# Reading a nanobody interface with an NlpC/P60 domain protein

The target is an NlpC/P60 domain-containing protein from a marine sediment metagenome.

Target sequence: MPNPLTDILRRNNIANEFVDYVKKWIGTPYTWAGDDFSSLDCSGLMMEGFKGIGEFDDAEDYSANGLYKLFKARKCVEPKKPYMGCLVFWLNKKGKAVHVAVMKDNHLLIHAAGGGQLTETIEDARRNNAYVKQRSLEKVAACRKRRYQQIYKIVDPFLIKKK

Starting nanobody, numbered sequentially along the chain: QVQLQESGGGLVQAGGSLRLSCAASGTTLSNNVNGWYRQAPGKEREFVATIDFGDYTLYADSVKGRFTISRDNAKNTVYLQMNSLKPEDTAVYYCAVVTGVLSYGTTGKLYWGQGTQVTVSS

Predicted structure:
Amino acid sequence: MPNPLTDILRRNNIANEFVDYVKKWIGTPYTWAGDDFSSLDCSGLMMEGFKGIGEFDDAEDYSANGLYKLFKARKCVEPKKPYMGCLVFWLNKKGKAVHVAVMKDNHLLIHAAGGGQLTETIEDARRNNAYVKQRSLEKVAACRKRRYQQIYKIVDPFLIKKK
Amino acid sequence: QVQLQESGGGLVQAGGSLRLSCAASGTTLSNNVNGWYRQAPGKEREFVATIDFGDYTLYADSVKGRFTISRDNAKNTVYLQMNSLKPEDTAVYYCAVVTGVLSYGTTGKLYWGQGTQVTVSS
Repeated sequence: MPNPLTDILRRNNIANEFVDYVKKWIGTPYTWAGDDFSSLDCSGLMMEGFKGIGEFDDAEDYSANGLYKLFKARKCVEPKKPYMGCLVFWLNKKGKAVHVAVMKDNHLLIHAAGGGQLTETIEDARRNNAYVKQRSLEKVAACRKRRYQQIYKIVDPFLIKKK
Repeated sequence: QVQLQESGGGLVQAGGSLRLSCAASGTTLSNNVNGWYRQAPGKEREFVATIDFGDYTLYADSVKGRFTISRDNAKNTVYLQMNSLKPEDTAVYYCAVVTGVLSYGTTGKLYWGQGTQVTVSS
């Protein structure tokens, strides 16, 4: 028998733990495709959160699009409004997820941003302002829509749709 | 301190209707996920319905099409409209709230009302 409030309570505890792991990276420089302790990319940051809560083993590594496809296949909830622990995926014109962030609350997200493929070392990260950051979802979404014509989708990776 | 007060229970004939109310204090219901549960004698408490802060609803299969959950944000009150009542709907009905959904660091808790008896006679 489903119990959606107790499912939501369990979901909130897991999501809080995930955000707790991810927020520890705020202010950390990152390099392109890095996923070690001192450098991360956007999906690598999410993977550190998931590994921190025991969701994936250390050998697993997903791109932003890999995570997006995974959670869509799991039938995860796709809310219309953000809340703590939701993932926000930015899609290019082909519908491929090219960036991912986690919501800290219904307004602010945490993500690795500011770098690019020229950000290969920690010193490059400092020069390019490539950090794990806390930002307004509205501001990031407006910027990415204006500069890259990207739209975003919200997925709750911790809650599966009920029929 | 979060407090939930149910009302509107009672005795009703099969096929009849009741509307339950749950008035909340110490929290804003529109920021939370709200629900109704029920417990018949000798049975475990079971899910009936939920409404989230975006007004998305979910129902147990046994009540779908007969029961409707709704919320009045101005009164900070959640309702359960129960139609086409059956004797198997006889139970104590509990209002419930889950907090801690919107923001990191807020402790999620599940709060329960004291319950209201619904009795459906044949």

All structures and outcomes here come from computation, not from experiment.

## Around the target's N-terminal helix

Round 1 gives the binder leucine in place of Tyr56 and glycine in place of Leu110. Tyr56, in CDR2, only grazes target Lys162, while Leu110, in CDR3, rests on target Leu5. All told, this variant is predicted to bind far more weakly than the starting design, which remains the baseline. No reliable pose emerges. Stripping a hydrophobic side chain from beside Leu5 is a plausible cause, though the two substitutions cannot be separated.

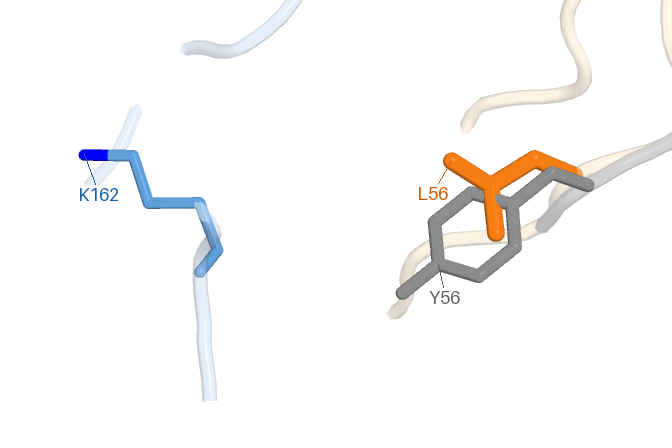
Leucine in place of Tyr56 near target Lys162, overlaid on the earlier pose, with the old side chain gray, the new one orange and target residues blue. In every panel, a dashed line is a polar contact in that particular model; the discussion ignores those that don't recur across predictions.

Round 2 puts glycine in place of Val98, a CDR3 residue nestled against target Leu5 and Leu9. With glycine here, the binder likely ranks far below the baseline. The complex cannot be modelled with confidence, but glycine has no side chain and probably leaves a hollow beside those leucines.

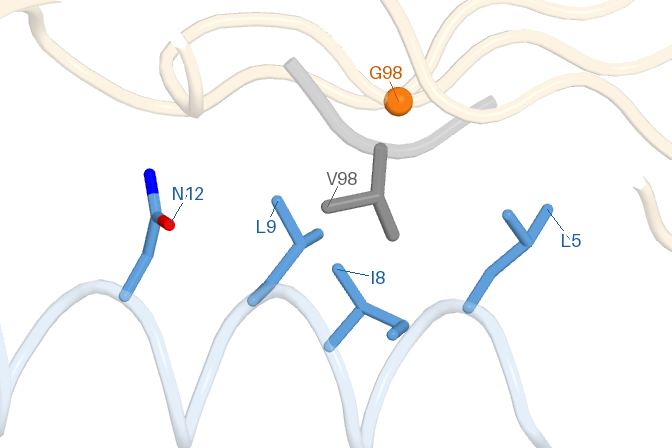
Glycine in place of Val98, with target Leu5, Ile8, Leu9 and Asn12.

Round 3 tries aspartate in place of Leu58, which touches target Pro4 and Lys162, and alanine in place of Gly108, which skims target Leu9. Once both are introduced, the predicted interaction persists essentially unaltered, and neither is kept. Asp58 retains only Lys162, while Ala108 meets target Leu9 and Asn12. A small loss may offset a small gain.

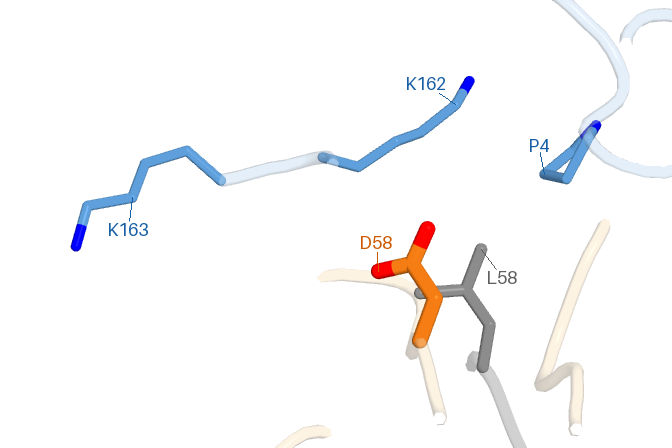
Aspartate in place of Leu58, with target Pro4, Lys162 and Lys163.

Round 4 puts phenylalanine in place of Val33, a CDR1 residue lying against target Leu5 and Ile8. All told, the variant is predicted to bind more strongly, and it becomes the baseline. Phe33 spans target Ile8 and Tyr83, and binder Phe53 gains contact with target Lys81, Pro82 and Asn106. The ring seems to bridge the helix and a neighboring loop, a distance too great for valine.

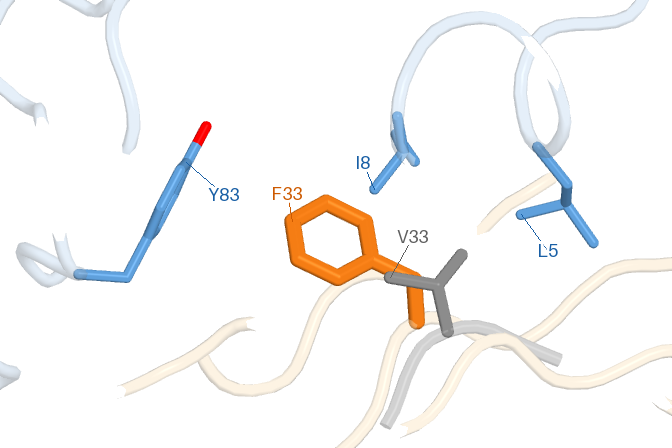
Phenylalanine in place of Val33, with target Leu5, Ile8 and Tyr83.

## Between the helix and target Tyr83

Round 5 introduces arginine in place of Val101, which touches target Ile8 and Asn12, and glutamate in place of Leu110, which covers target Leu5 and Leu9. With these charges, the binder likely ranks far below the baseline. Arg101 hydrogen-bonds to target Tyr83 but sits near target Arg11, and Glu110 lies against the two leucines. Repulsion between the arginines and the cost of taking a carboxylate out of water could both contribute.

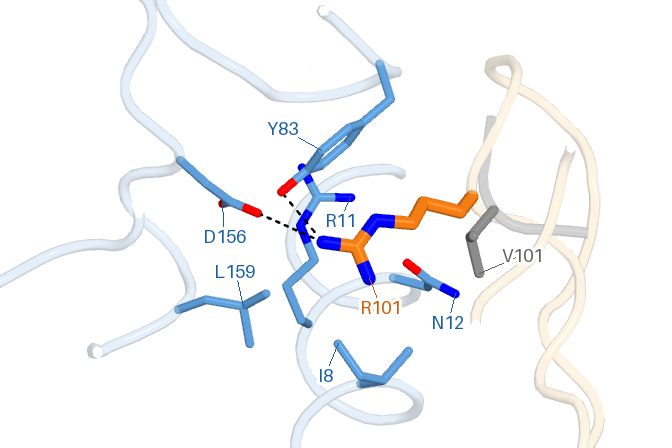
Arginine in place of Val101, with target Ile8, Arg11, Asn12 and Tyr83.

Round 6 combines tyrosine in place of Phe53 with alanine in place of Gly108. Phe53 sits among target Lys81, Pro82, Tyr83 and Asn106, whereas Gly108 scarcely reaches target Leu9 and Asn12. Once the pair is introduced, the modelled interaction strengthens, and both join the baseline. Tyr53 keeps the ring contacts and adds a hydrogen bond to Asn106, which also pairs with the backbone of binder Leu102. Ala108 settles against Leu9 and Asn12. Either the added hydroxyl or the added methyl could be responsible.

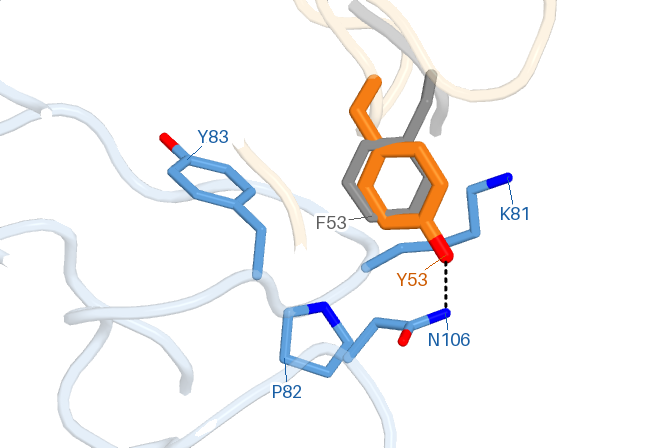
Tyrosine in place of Phe53, with target Lys81, Pro82, Tyr83 and Asn106.

Round 7 puts leucine in place of Val101, which now leans on target Asn12. All told, the leucine variant is expected to bind more weakly than the baseline. Leu101 touches target Ile8 as well as Asn12, but binder Phe33 trades target Tyr83 for Leu5. The longer side chain may crowd a junction that valine already fits.

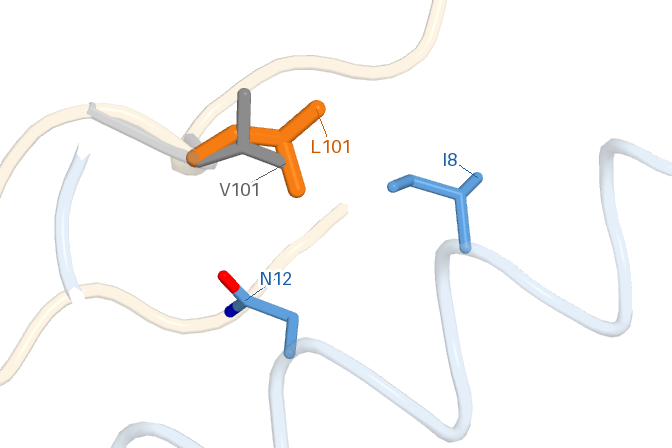
Leucine in place of Val101, with target Ile8 and Asn12.

## Along the binder's CDR3

Round 8 brings glutamine in place of Val98 and phenylalanine in place of Tyr104. Val98 contacts target Leu5, Ile8 and Leu9. Tyr104 lies against target Val19, Asp20, Lys23 and Lys104, hydrogen-bonding to Asp20 and pairing backbones with Lys104. With both substitutions, the binder likely ranks far below the baseline. There is no trustworthy pose to inspect. A polar amide in a hydrophobic patch is one suspect, and the missing hydroxyl is another.

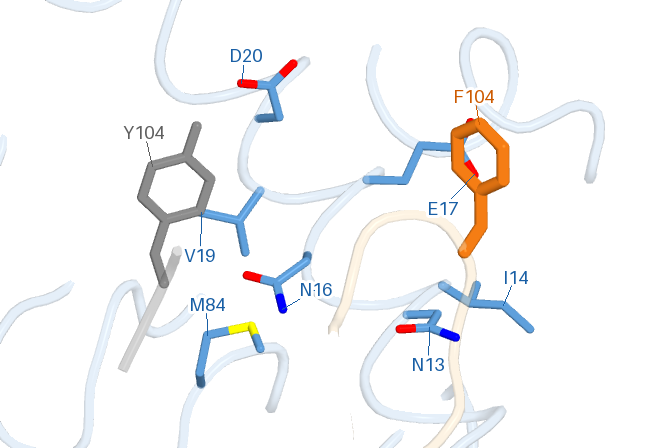
Phenylalanine in place of Tyr104, overlaid on the earlier pose, with target Asn16, Val19, Asp20 and Met84.

Round 9 tries asparagine in place of Gly35, which brushes target Leu5, and valine in place of Leu110, which contacts target Leu5 and Leu9. Once they are introduced, predicted binding stays about level, and the baseline stands. Asn35 makes only glancing contacts. Val110 keeps Leu9, and binder Trp112 reaches Leu5 as binder Thr50 and Val98 lose it. The patch apparently can rearrange around a smaller hydrophobic residue.

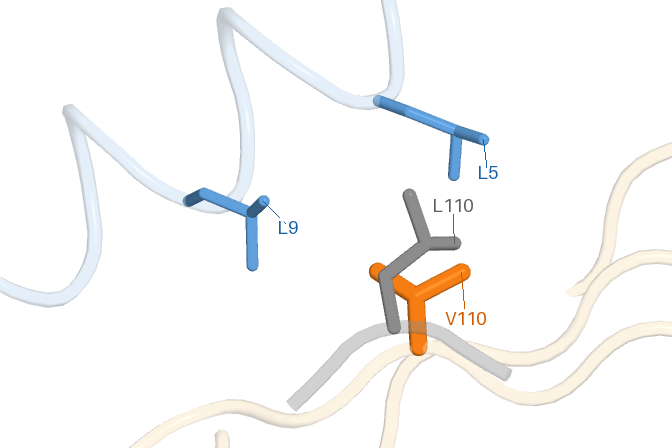
Valine in place of Leu110, with target Leu5 and Leu9.

Round 10 puts glutamine in place of Tyr104, the partner of target Asp20, and tryptophan in place of Lys109, which hardly meets target Leu9. All told, the variant is predicted to bind more weakly than the baseline. Gln104 hydrogen-bonds to target Asp20 and Lys23, and Trp109 stays peripheral. However, the backbone of binder Thr106 loses its bonds to target Asn12 and Asn16, suggesting that one substitution or both unsettle the loop.

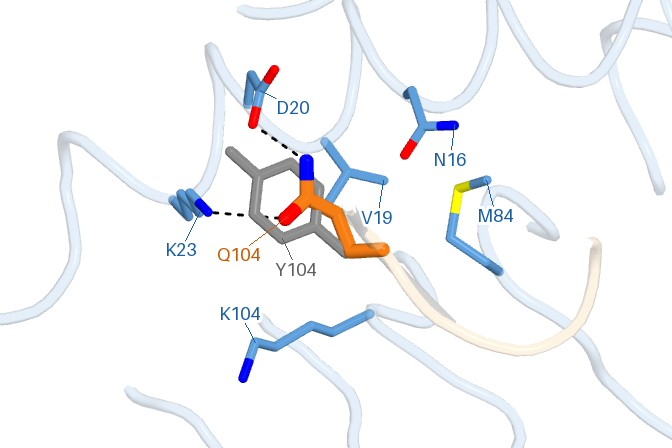
Glutamine in place of Tyr104, with target Val19, Asp20, Lys23, Met84 and Lys104.

Round 11 pairs asparagine in place of Gly54, at the fringe of target Lys80 and Lys81, with valine in place of Tyr104, beside target Val19 and Asp20. With these two, the binder likely ranks alongside the baseline, which is retained. Val104 loses the Asp20 hydrogen bond but preserves the backbone pairing. Asn54 bonds to the backbone of both lysines, while binder Tyr53 loses packing against target Pro82 and Asn106. Gains and losses may cancel.

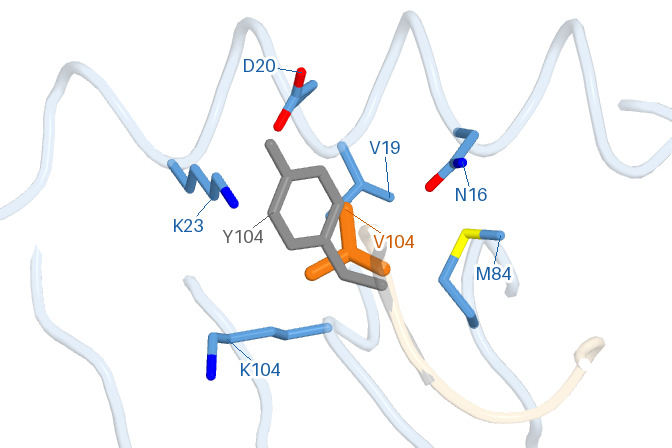
Valine in place of Tyr104, with target Val19, Asp20, Lys23 and Lys104.

## The target's Lys80 loop and its neighbors

Round 12 tests aspartate in place of Gly54, again starting from faint contact with target Lys80 and Lys81. Once aspartate is introduced, the computed interaction is much the same, and the baseline keeps glycine. Asp54 touches target Pro79 and Lys81 and bonds to the Lys80 backbone. Binder Tyr53 again loses packing against target Pro82 and Asn106, perhaps the price of a side chain next door.

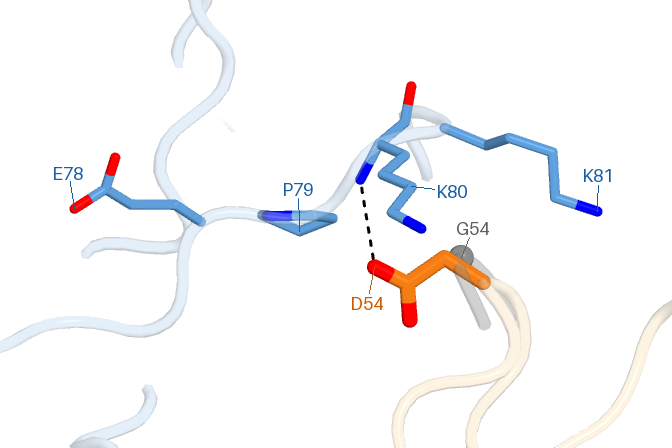
Aspartate in place of Gly54, with target Glu78, Pro79, Lys80 and Lys81.

Round 13 introduces phenylalanine in place of Thr50, which touches target Leu5, and aspartate in place of Tyr56, which grazes target Lys161 and Lys162. All told, the variant is predicted to bind more strongly, and it becomes the baseline. Phe50 covers target Pro4 and Leu5, Asp56 forms a salt bridge with target Lys80, and binder Val101 gains target Ile8 and Tyr83. Broader hydrophobic cover and complementary charge both plausibly help, in unknown proportions.

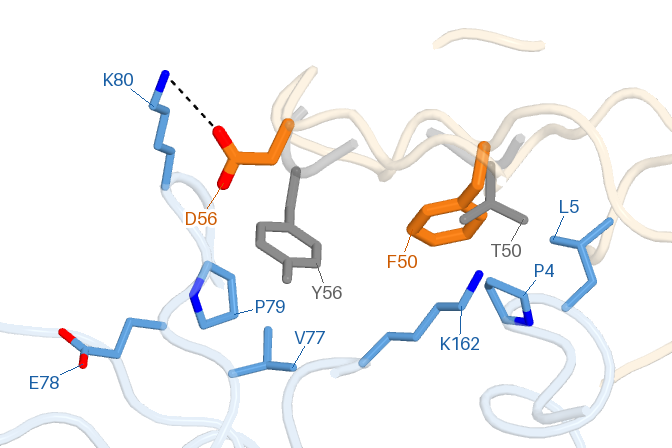
Phenylalanine in place of Thr50 and aspartate in place of Tyr56, with target Pro4, Leu5, Lys80 and Lys162.

Round 14 combines aspartate in place of Gly54, still skimming target Lys80 and Lys81, with leucine in place of Val101, now against target Ile8, Asn12 and Tyr83. With this pair, the binder likely ranks far below the baseline. Asp54 bonds to the backbone of both lysines, but Leu101 misses Tyr83, and binder Tyr53 exchanges its hold on target Asn106 for bonds with the Lys80 loop. The new bonds apparently do not repay the disturbed fit.

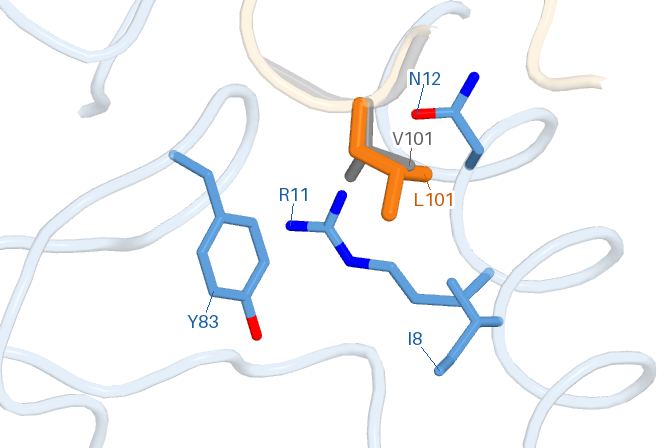
Leucine in place of Val101, with target Ile8, Arg11, Asn12 and Tyr83.

Round 15 puts valine in place of Phe33, the link between target Ile8 and Tyr83, and aspartate in place of Gly54, near target Lys80 and Lys81. Once both are introduced, the predicted interaction weakens sharply against the baseline. Val33 scarcely reaches the helix. Asp54 forms a salt bridge with Lys80, but binder Asp56 stops packing against that lysine. The aspartates may compete for one partner, compounding the loss of the ring.

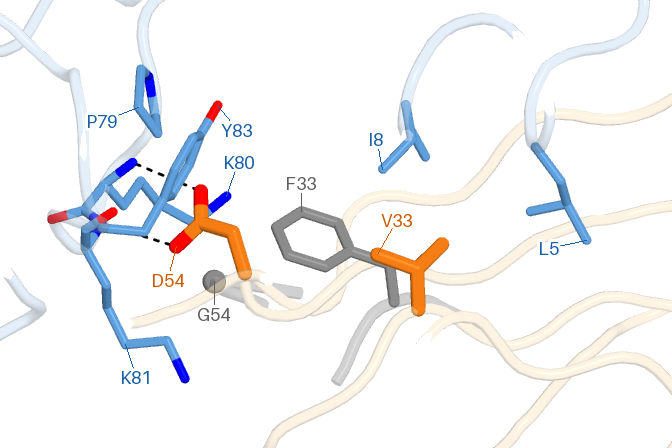
Valine in place of Phe33 and aspartate in place of Gly54, with target Ile8, Lys80, Lys81 and Tyr83.

## The junction at target Ile8

Round 16 isolates leucine in place of Val101, whose target partners are Ile8, Asn12 and Tyr83. All told, this variant is expected to bind more weakly than the baseline. Leu101 loses Tyr83, and the backbone of binder Gly100 loses its bond to Asn12, again suggesting crowding. The drop is smaller than in round 14, implying that Asp54 adds a cost there.

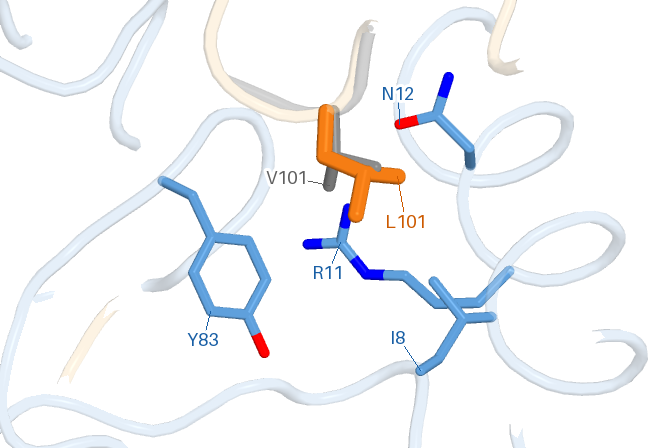
Leucine in place of Val101, beside target Ile8, Arg11, Asn12 and Tyr83.

Round 17 joins valine in place of Phe33 with leucine in place of Val101. Both outgoing residues touch target Ile8 and Tyr83. With these substitutions, the binder likely ranks below the baseline. Both newcomers reach Ile8 but not Tyr83, which also loses binder Tyr53. Extra bulk at one position does not seem to replace bulk removed at the other.

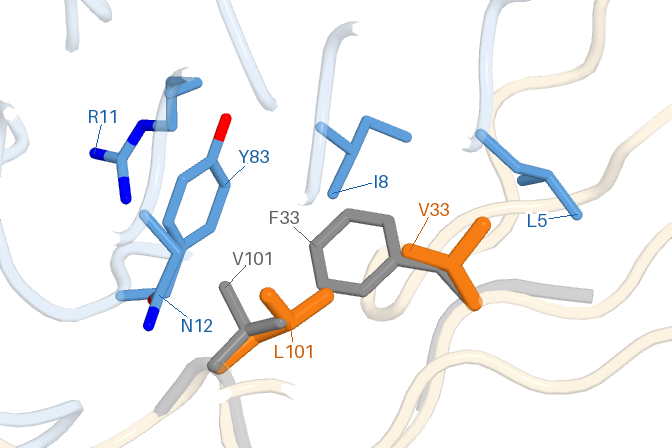
Valine in place of Phe33 and leucine in place of Val101, with target Leu5, Ile8, Asn12 and Tyr83.

Round 18 tries proline in place of Phe33, which spans target Ile8 and Tyr83, and leucine in place of Gly54, at the edge of target Lys80 and Lys81. Once they are introduced, the modelled interaction weakens greatly, and the baseline stands. Pro33 touches only Ile8, and Leu54 meets target Pro79. Binder Tyr53 loses Lys81, Pro82 and its Asn106 hydrogen bond on the target, so the pair probably removes one aromatic anchor and dislodges another.

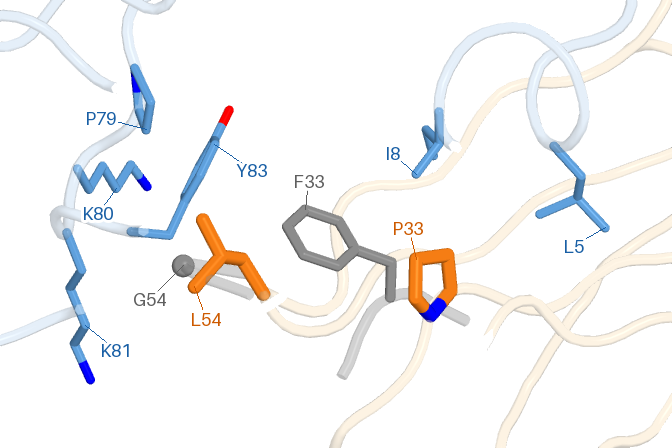
Proline in place of Phe33 and leucine in place of Gly54, with target Ile8, Pro79, Lys81 and Tyr83.

## The whole interface

The best design is the baseline from round 13, carrying Phe33, Phe50, Tyr53, Asp56 and Ala108. It is predicted to bind far better than the starting nanobody, through a confidently modelled interface.

Final sequence: QVQLQESGGGLVQAGGSLRLSCAASGTTLSNNFNGWYRQAPGKEREFVAFIDYGDDTLYADSVKGRFTISRDNAKNTVYLQMNSLKPEDTAVYYCAVVTGVLSYGTTAKLYWGQGTQVTVSS

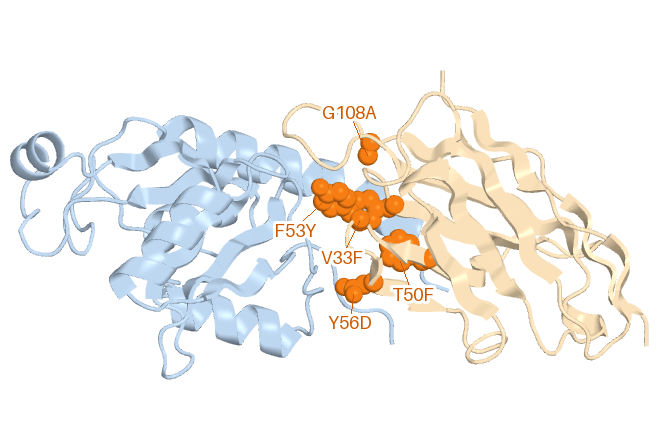
The final complex, with the target pale blue, the binder pale orange and side chains that differ from the start as orange spheres.

The predictions favor hydrophobic cover for target Pro4, Leu5, Ile8 and Leu9, supplied by binder Tyr37, Phe47, Phe50, Leu58, Val98 and Leu110. Around target Tyr83, they favor an aromatic ring at binder position 33 and a compact valine at 101. Binder Tyr53 offers a hydrogen bond to target Asn106, and binder Asp56 a negative charge to target Lys80, although each arrives with a second substitution that may share the credit. CDR3 adds backbone hydrogen bonds to target Asn12, Asn16, Met84, Lys104 and Asn106, so its shape appears worth preserving. Binder Tyr104 engages target Asp20, though valine is tolerated there in one pairing.

In the binder, the predictions disfavor glycine at 98 and leucine at 101. Less certainly, because the evidence comes from pairs, they also disfavor glutamine at 98, glycine or glutamate at 110, arginine at 101 and removal of the ring at 33. Position 54 seems best left as glycine, since every side chain tried there gains contacts of its own while Tyr53 loses some.